# Mutational analysis of a nanobody designed against a Pseudomonas ferredoxin

The target was a Pseudomonas ferredoxin subunit of a nitrite reductase or ring-hydroxylating dioxygenase, or possibly one domain of it. Its site comprised strands, loops and a short helix, with hydrophobic and charged side chains lying close together.

Target sequence: MDFEKTVARSALPEGGKVVVEVRGHSILLCRLQGQVLAVQNRCTHAGSRLDSGLIAEGSIRCPLHGVRFDLHTGQCLNVRLGCAPLKCFATRETGDHIEVEAIEH

Starting nanobody (VHH) sequence: QVQLQESGGGLVQAGGSLRLSCAASGSTFNILAMDWDRQAPGKQRELVATIFSDGLTDYADSVKGRFTISRDNAKNTVYLQMNSLKPEDTAVYYCNAFQQVGRGAFKYYWGQGTQVTVSS

Residues were numbered sequentially along each chain, without an antibody scheme. Initially, the binder's CDR2 lay against target N78 and the V79–L81 helix, CDR3 covered the area around target L54, R61 and P63, and CDR1 faced target R61 and R68. The framework reached target E57, R68 and L77. All structures and effects on binding were computed predictions, not measurements. Each candidate was made from, and compared with, the best design so far, termed the working design.

(1) D35S/Y59R was predicted to impair binding. Binder D35 in CDR1 had formed salt bridges with target R61 and R68, while Y59 in CDR2 had grazed target V79. The candidate could not be placed reliably, and either the lost negative charge or the added positive one might have been responsible.

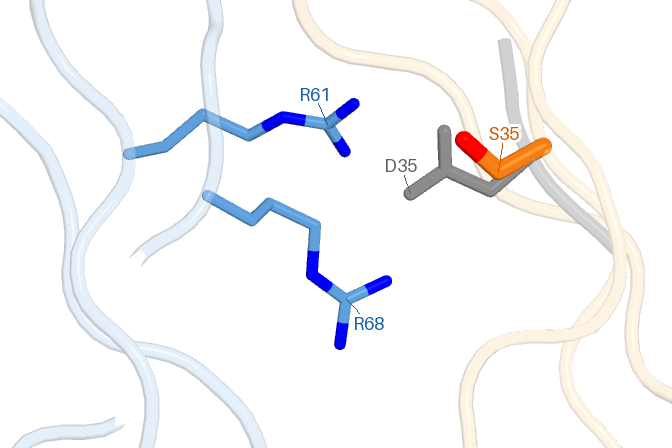
D35S laid onto the earlier pose, with the old side chain gray, the new one orange, and target R61 and R68 blue. Throughout, dashed lines are the polar contacts of just the one model drawn; a bond that most other predictions lack is treated as absent in the text.

(2) D58E/Y108S ranked lower than the starting design. In CDR2, D58 had hydrogen-bonded to the backbone of target V79 and R80. In CDR3, Y108 had rested on target L54, A56 and R61, hydrogen-bonding to the last. No dependable pose emerged to show which disturbance mattered.

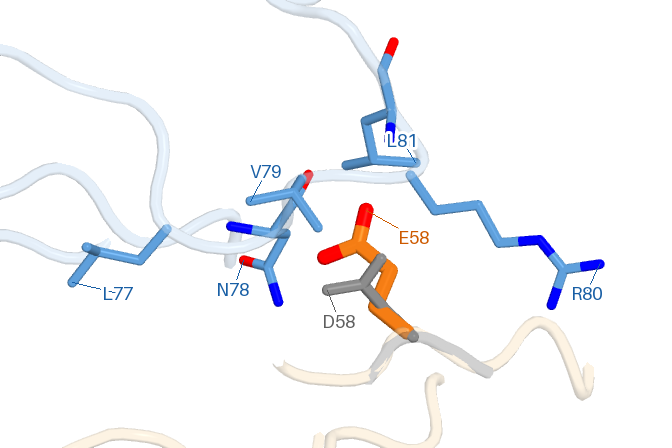
D58E superimposed on the earlier pose, beside target L77 to L81.

(3) With F106M/Y108L, both in CDR3, predicted affinity rose sharply, and this candidate became the working design. M106 stayed against target L54 and P63 but left target S52. L108 lost the tyrosine's hydrogen bond and only brushed target L54, A56 and R61, while binder F98 gained contact with target C62. Replacing rings with smaller aliphatic side chains may have let the loop settle better, although the contacts alone did not explain so large a gain.

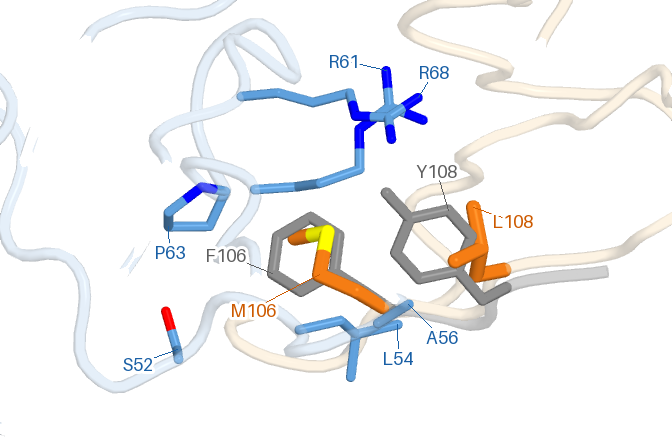
F106M/Y108L among target S52, L54, A56, R61 and P63.

(4) L108F was predicted to bind much more weakly. The leucine's light contact with target L54, A56 and R61 gave way to an uncertain placement. This suggested that an aromatic ring fitted poorly against these strand residues.

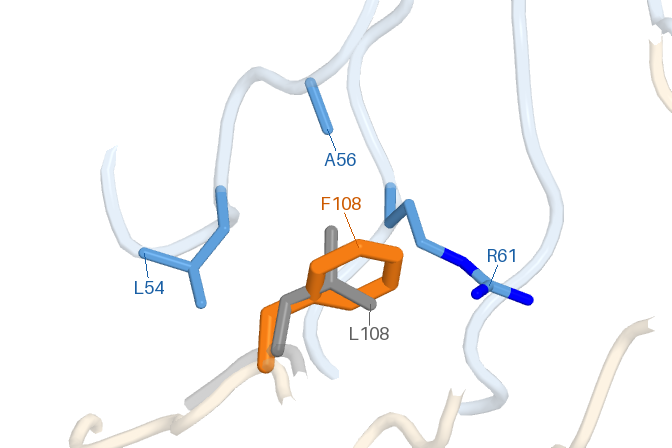
L108F beside target L54, A56 and R61.

(5) F52W/K107S ranked far lower. F52 in CDR2 had nestled among target H65, V67, N78 and L81, whereas K107 in CDR3 had scarcely reached target L54. The larger indole may have crowded its surroundings, but there was no reliable pose, and the mutations were not separated.

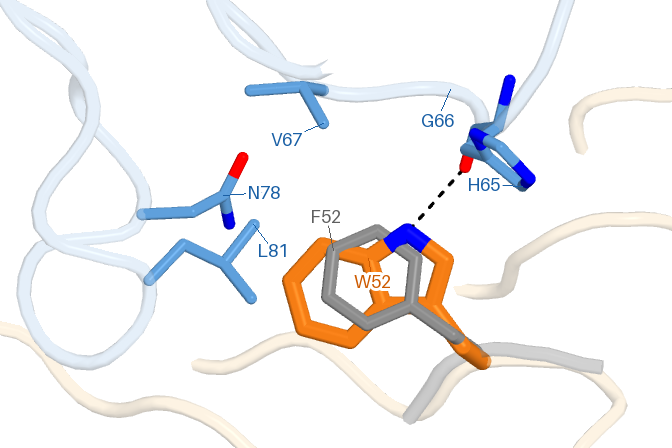
F52W among target H65, V67, N78 and L81.

(6) Predicted affinity fell steeply with F98M/K107E. F98 in CDR3 had covered target L54, R61, C62, P63 and G66, while binder K107 was peripheral. The complex could no longer be modelled with confidence, perhaps because methionine lacked the ring's flat surface, though the charge reversal could also have contributed.

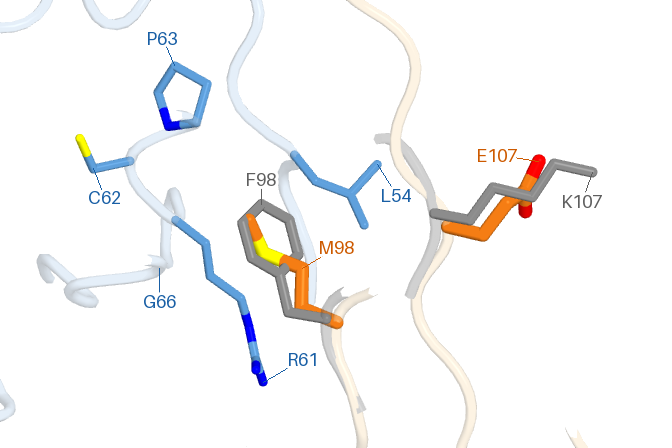
F98M/K107E with target L54, R61, C62, P63 and G66.

(7) Y59N/K107A was predicted to improve binding and was carried forward. Like their predecessors, N59 only skimmed target V79 and R80, and A107 target L54. However, binder D58 gained a hydrogen bond to target N78, so the benefit may have been indirect. Neither mutation could be credited alone.

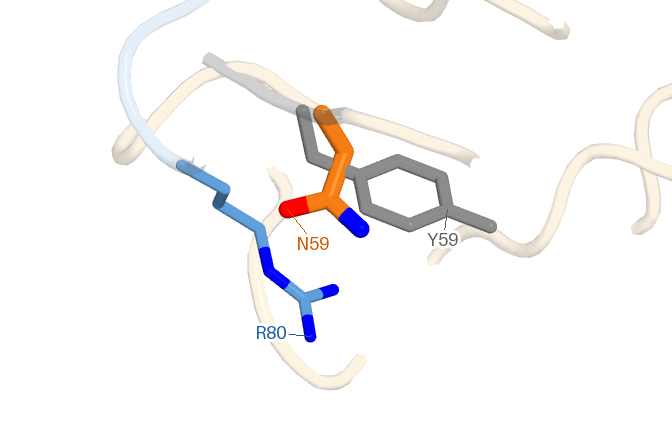
Y59N near target R80.

(8) D58T was predicted to impair binding severely. The aspartate had hydrogen-bonded to target N78 and the backbone of target V79 and R80, whereas threonine gave no trustworthy pose. A carboxylate suits the exposed amide groups at the start of a helix, a role that a neutral, branched side chain probably could not fill.

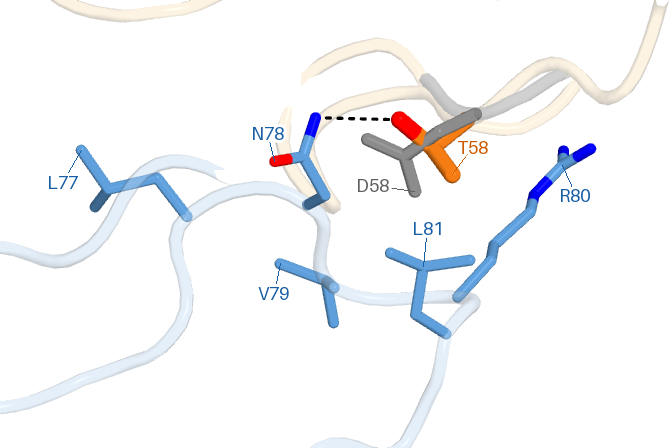
D58T beside target N78, V79 and R80.

(9) D58E/N59Y ranked far below the working design. Its placement was uncertain. Glutamate kept the charge but may have been too long for the aspartate's hydrogen bonds to target N78, V79 and R80. Restoring tyrosine at the marginal binder position 59 could have added to the loss.

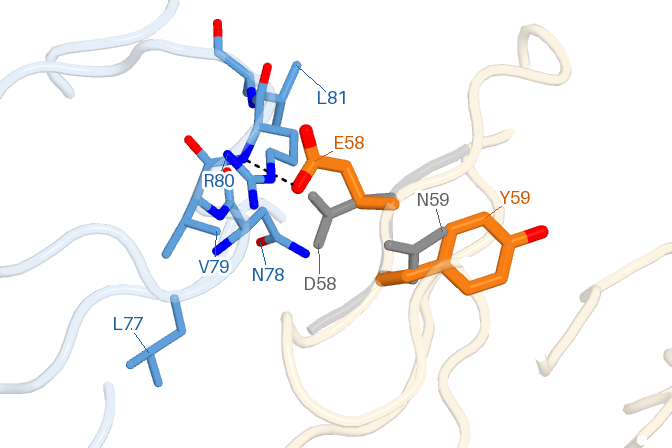
D58E/N59Y along target L77 to L81.

(10) L56K/F98V left predicted affinity essentially unchanged and was not retained. In CDR2, K56 lost the leucine's contact with target L81, and V98 kept only target R61 among the ring's partners. Binder L32 now met target H65 and G66, and binder M106 reached target G53. These gains possibly offset the losses, which also included binder R45 leaving target E57 and binder F52 leaving target H65.

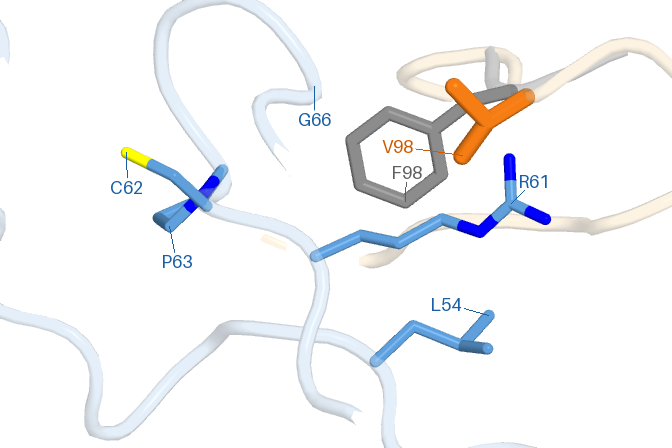
F98V with target L54, R61, C62, P63 and G66.

(11) The F52A/N59F candidate was predicted to bind far worse. Alanine removed the ring that had lain against target H65, V67, N78 and L81, and no credible pose remained. An unfilled hydrophobic space was a plausible cause, although the new phenylalanine at the interface edge could not be excluded.

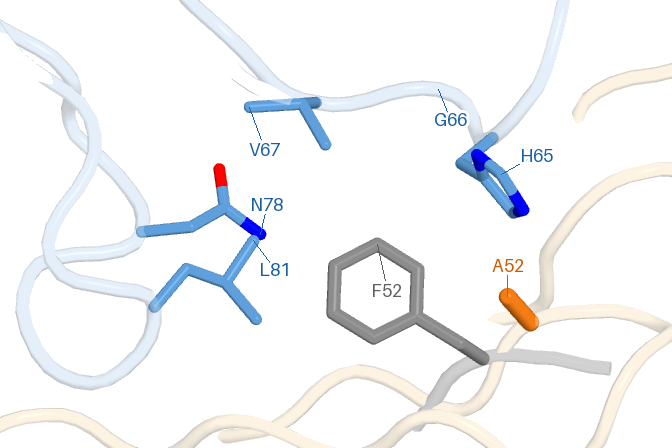
F52A among target H65, V67, N78 and L81.

(12) N59Y/M106F, which restored two starting residues, ranked much lower. Y59 still only grazed target V79 and R80, and F106 touched target S52 in addition to L54 and P63. The contacts did not account for the decline, but it agreed with candidates 3 and 7, in which these rings had been removed.

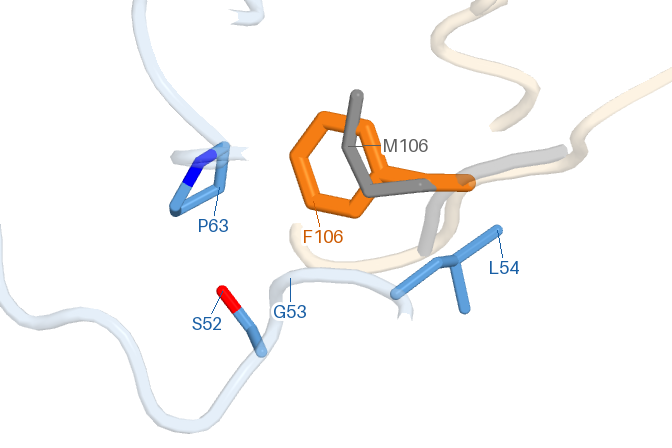
M106F beside target S52, G53, L54 and P63.

(13) D35S alone was predicted to bind more tightly and became the working design. Salt bridges to target R61 and R68 were exchanged for a serine hydrogen bond to R68. Binder N96 also gained a hydrogen bond to that arginine, framework R45 formed a salt bridge with target E57, and binder M106 reached target G53, although binder F98 left target P63. The small, neutral residue apparently allowed a better polar network. The contrast with candidate 1 could have reflected Y59R or the intervening mutations.

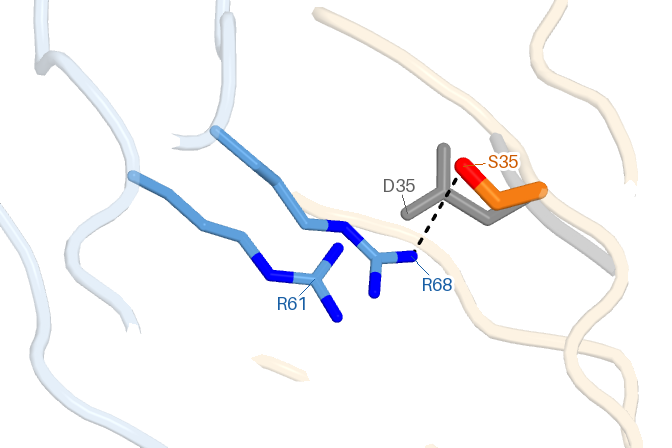
D35S facing target R61 and R68.

(14) Predicted affinity fell sharply with D58N. Where aspartate had bonded to target N78, V79 and R80, asparagine yielded no reliable arrangement. Because the two are similar in size, the result pointed to a need for the carboxylate itself.

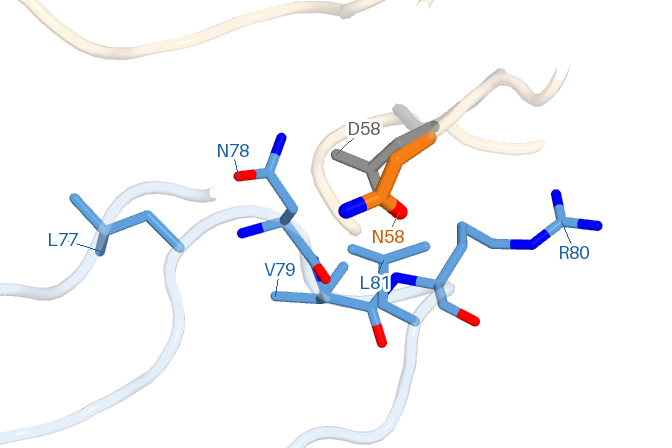
D58N laid onto the earlier pose, near target N78, V79 and R80.

(15) F52L/D58E was predicted to impair binding greatly. It altered both the ring against target H65, V67, N78 and L81 and the aspartate at the target helix, leaving the pose unresolved. Every candidate carrying D58E had ranked lower, but always with a second mutation present.

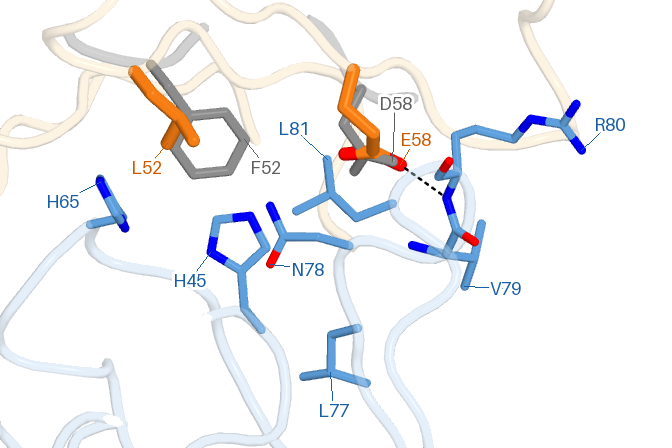
F52L/D58E with target H45, H65 and L77 to L81.

(16) L32E, in CDR1, was predicted to bind more weakly. Glutamate kept the leucine's contact with target H65, and binder F98 regained target P63. However, binder R45 lost its salt bridge to target E57, and binder M106 and L108 left target G53 and L54, respectively. The added charge may therefore have unsettled the wider interface.

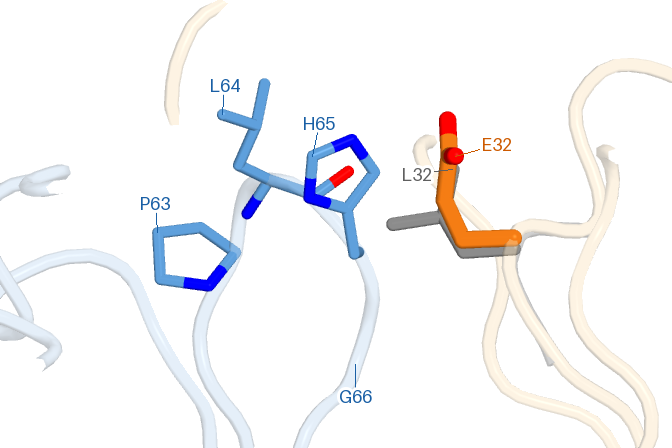
L32E beside target P63, L64, H65 and G66.

(17) N96Y, in CDR3, ranked far lower. Asparagine had hydrogen-bonded to target R61 and R68, whereas tyrosine hardly reached R61. The binder shifted, and its M106 and L108 lost target G53 and L54, respectively, suggesting that the ring was too bulky for this polar position.

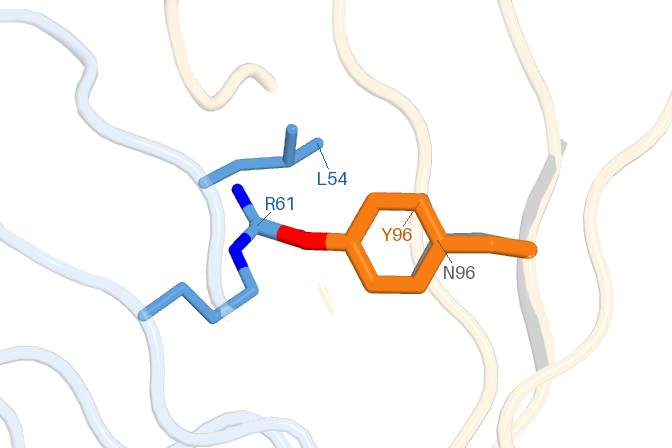
N96Y near target L54 and R61, with the old binder laid onto the new pose.

(18) L108T was predicted to bind much worse. Leucine by now rested on target L54 and R61, but threonine kept only L54. Binder R45 lost its salt bridge to target E57, binder N96 its hydrogen bond to target R68, and binder M106 its contact with target L54. Threonine was probably too short and polar to support the loop.

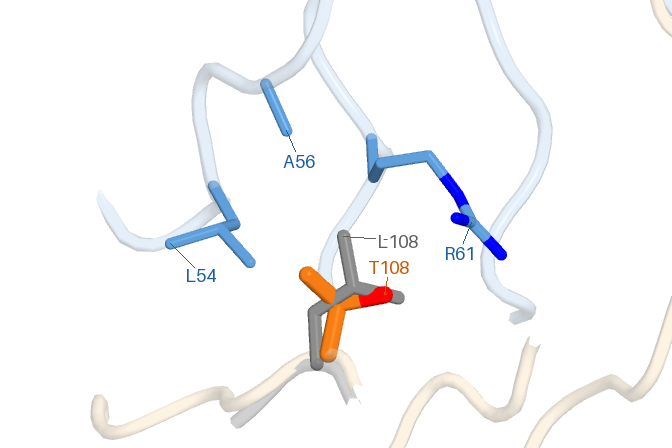
L108T beside target L54, A56 and R61.

(19) With F98D/L108D, predicted affinity fell steeply. Both hydrophobic residues had lain against target L54 and R61, and the aspartates gave no convincing pose. Despite its arginine, this patch appeared to favor nonpolar cover over added negative charge.

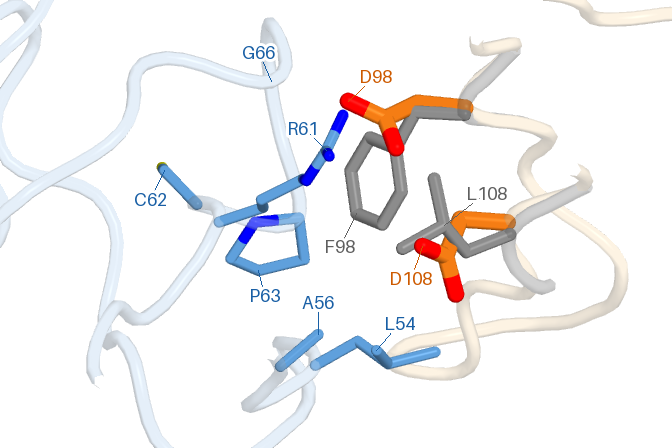
F98D/L108D laid onto the earlier pose, with target L54, A56, R61, C62, P63 and G66.

Candidate 13 was the best design overall. It carried D35S/Y59N/F106M/K107A/Y108L, ranked far higher than the starting nanobody, and had a confidently predicted interface.

Final sequence: QVQLQESGGGLVQAGGSLRLSCAASGSTFNILAMSWDRQAPGKQRELVATIFSDGLTDNADSVKGRFTISRDNAKNTVYLQMNSLKPEDTAVYYCNAFQQVGRGAMALYWGQGTQVTVSS

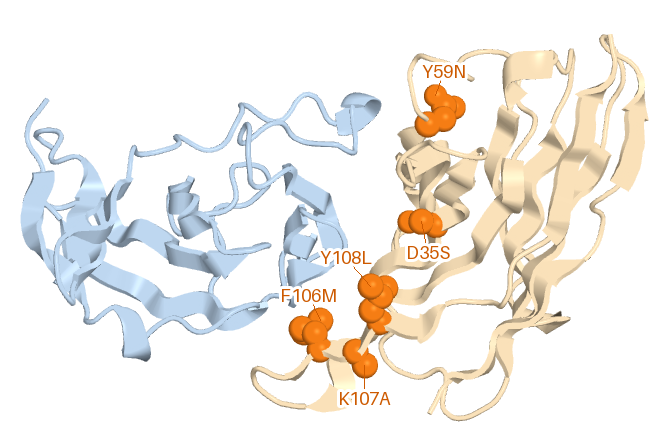
The final complex, with the target pale blue, the binder pale orange, and side chains differing from the start as orange spheres.

At the target helix, the predictions favored aspartate at binder position 58, apparently for both its charge and its length. They also favored keeping binder F52, although it was never mutated alone. Over target L54, R61 and P63, they preferred medium-sized aliphatic side chains, namely binder L108 and, on evidence from paired mutations, M106. Binder F98 covered the adjoining surface, but valine was tolerated alongside L56K. Target R61 and R68 were best served by small, neutral hydrogen-bonding partners, binder S35 and N96, while the unmutated framework residues D37 and R45 supplied salt bridges to target R68 and E57. The changes to avoid were replacing binder D58, placing rings at positions 96 or 108 and possibly 106, making position 108 polar, and substituting acidic residues for the hydrophobic ones at 32 or at 98 and 108 together.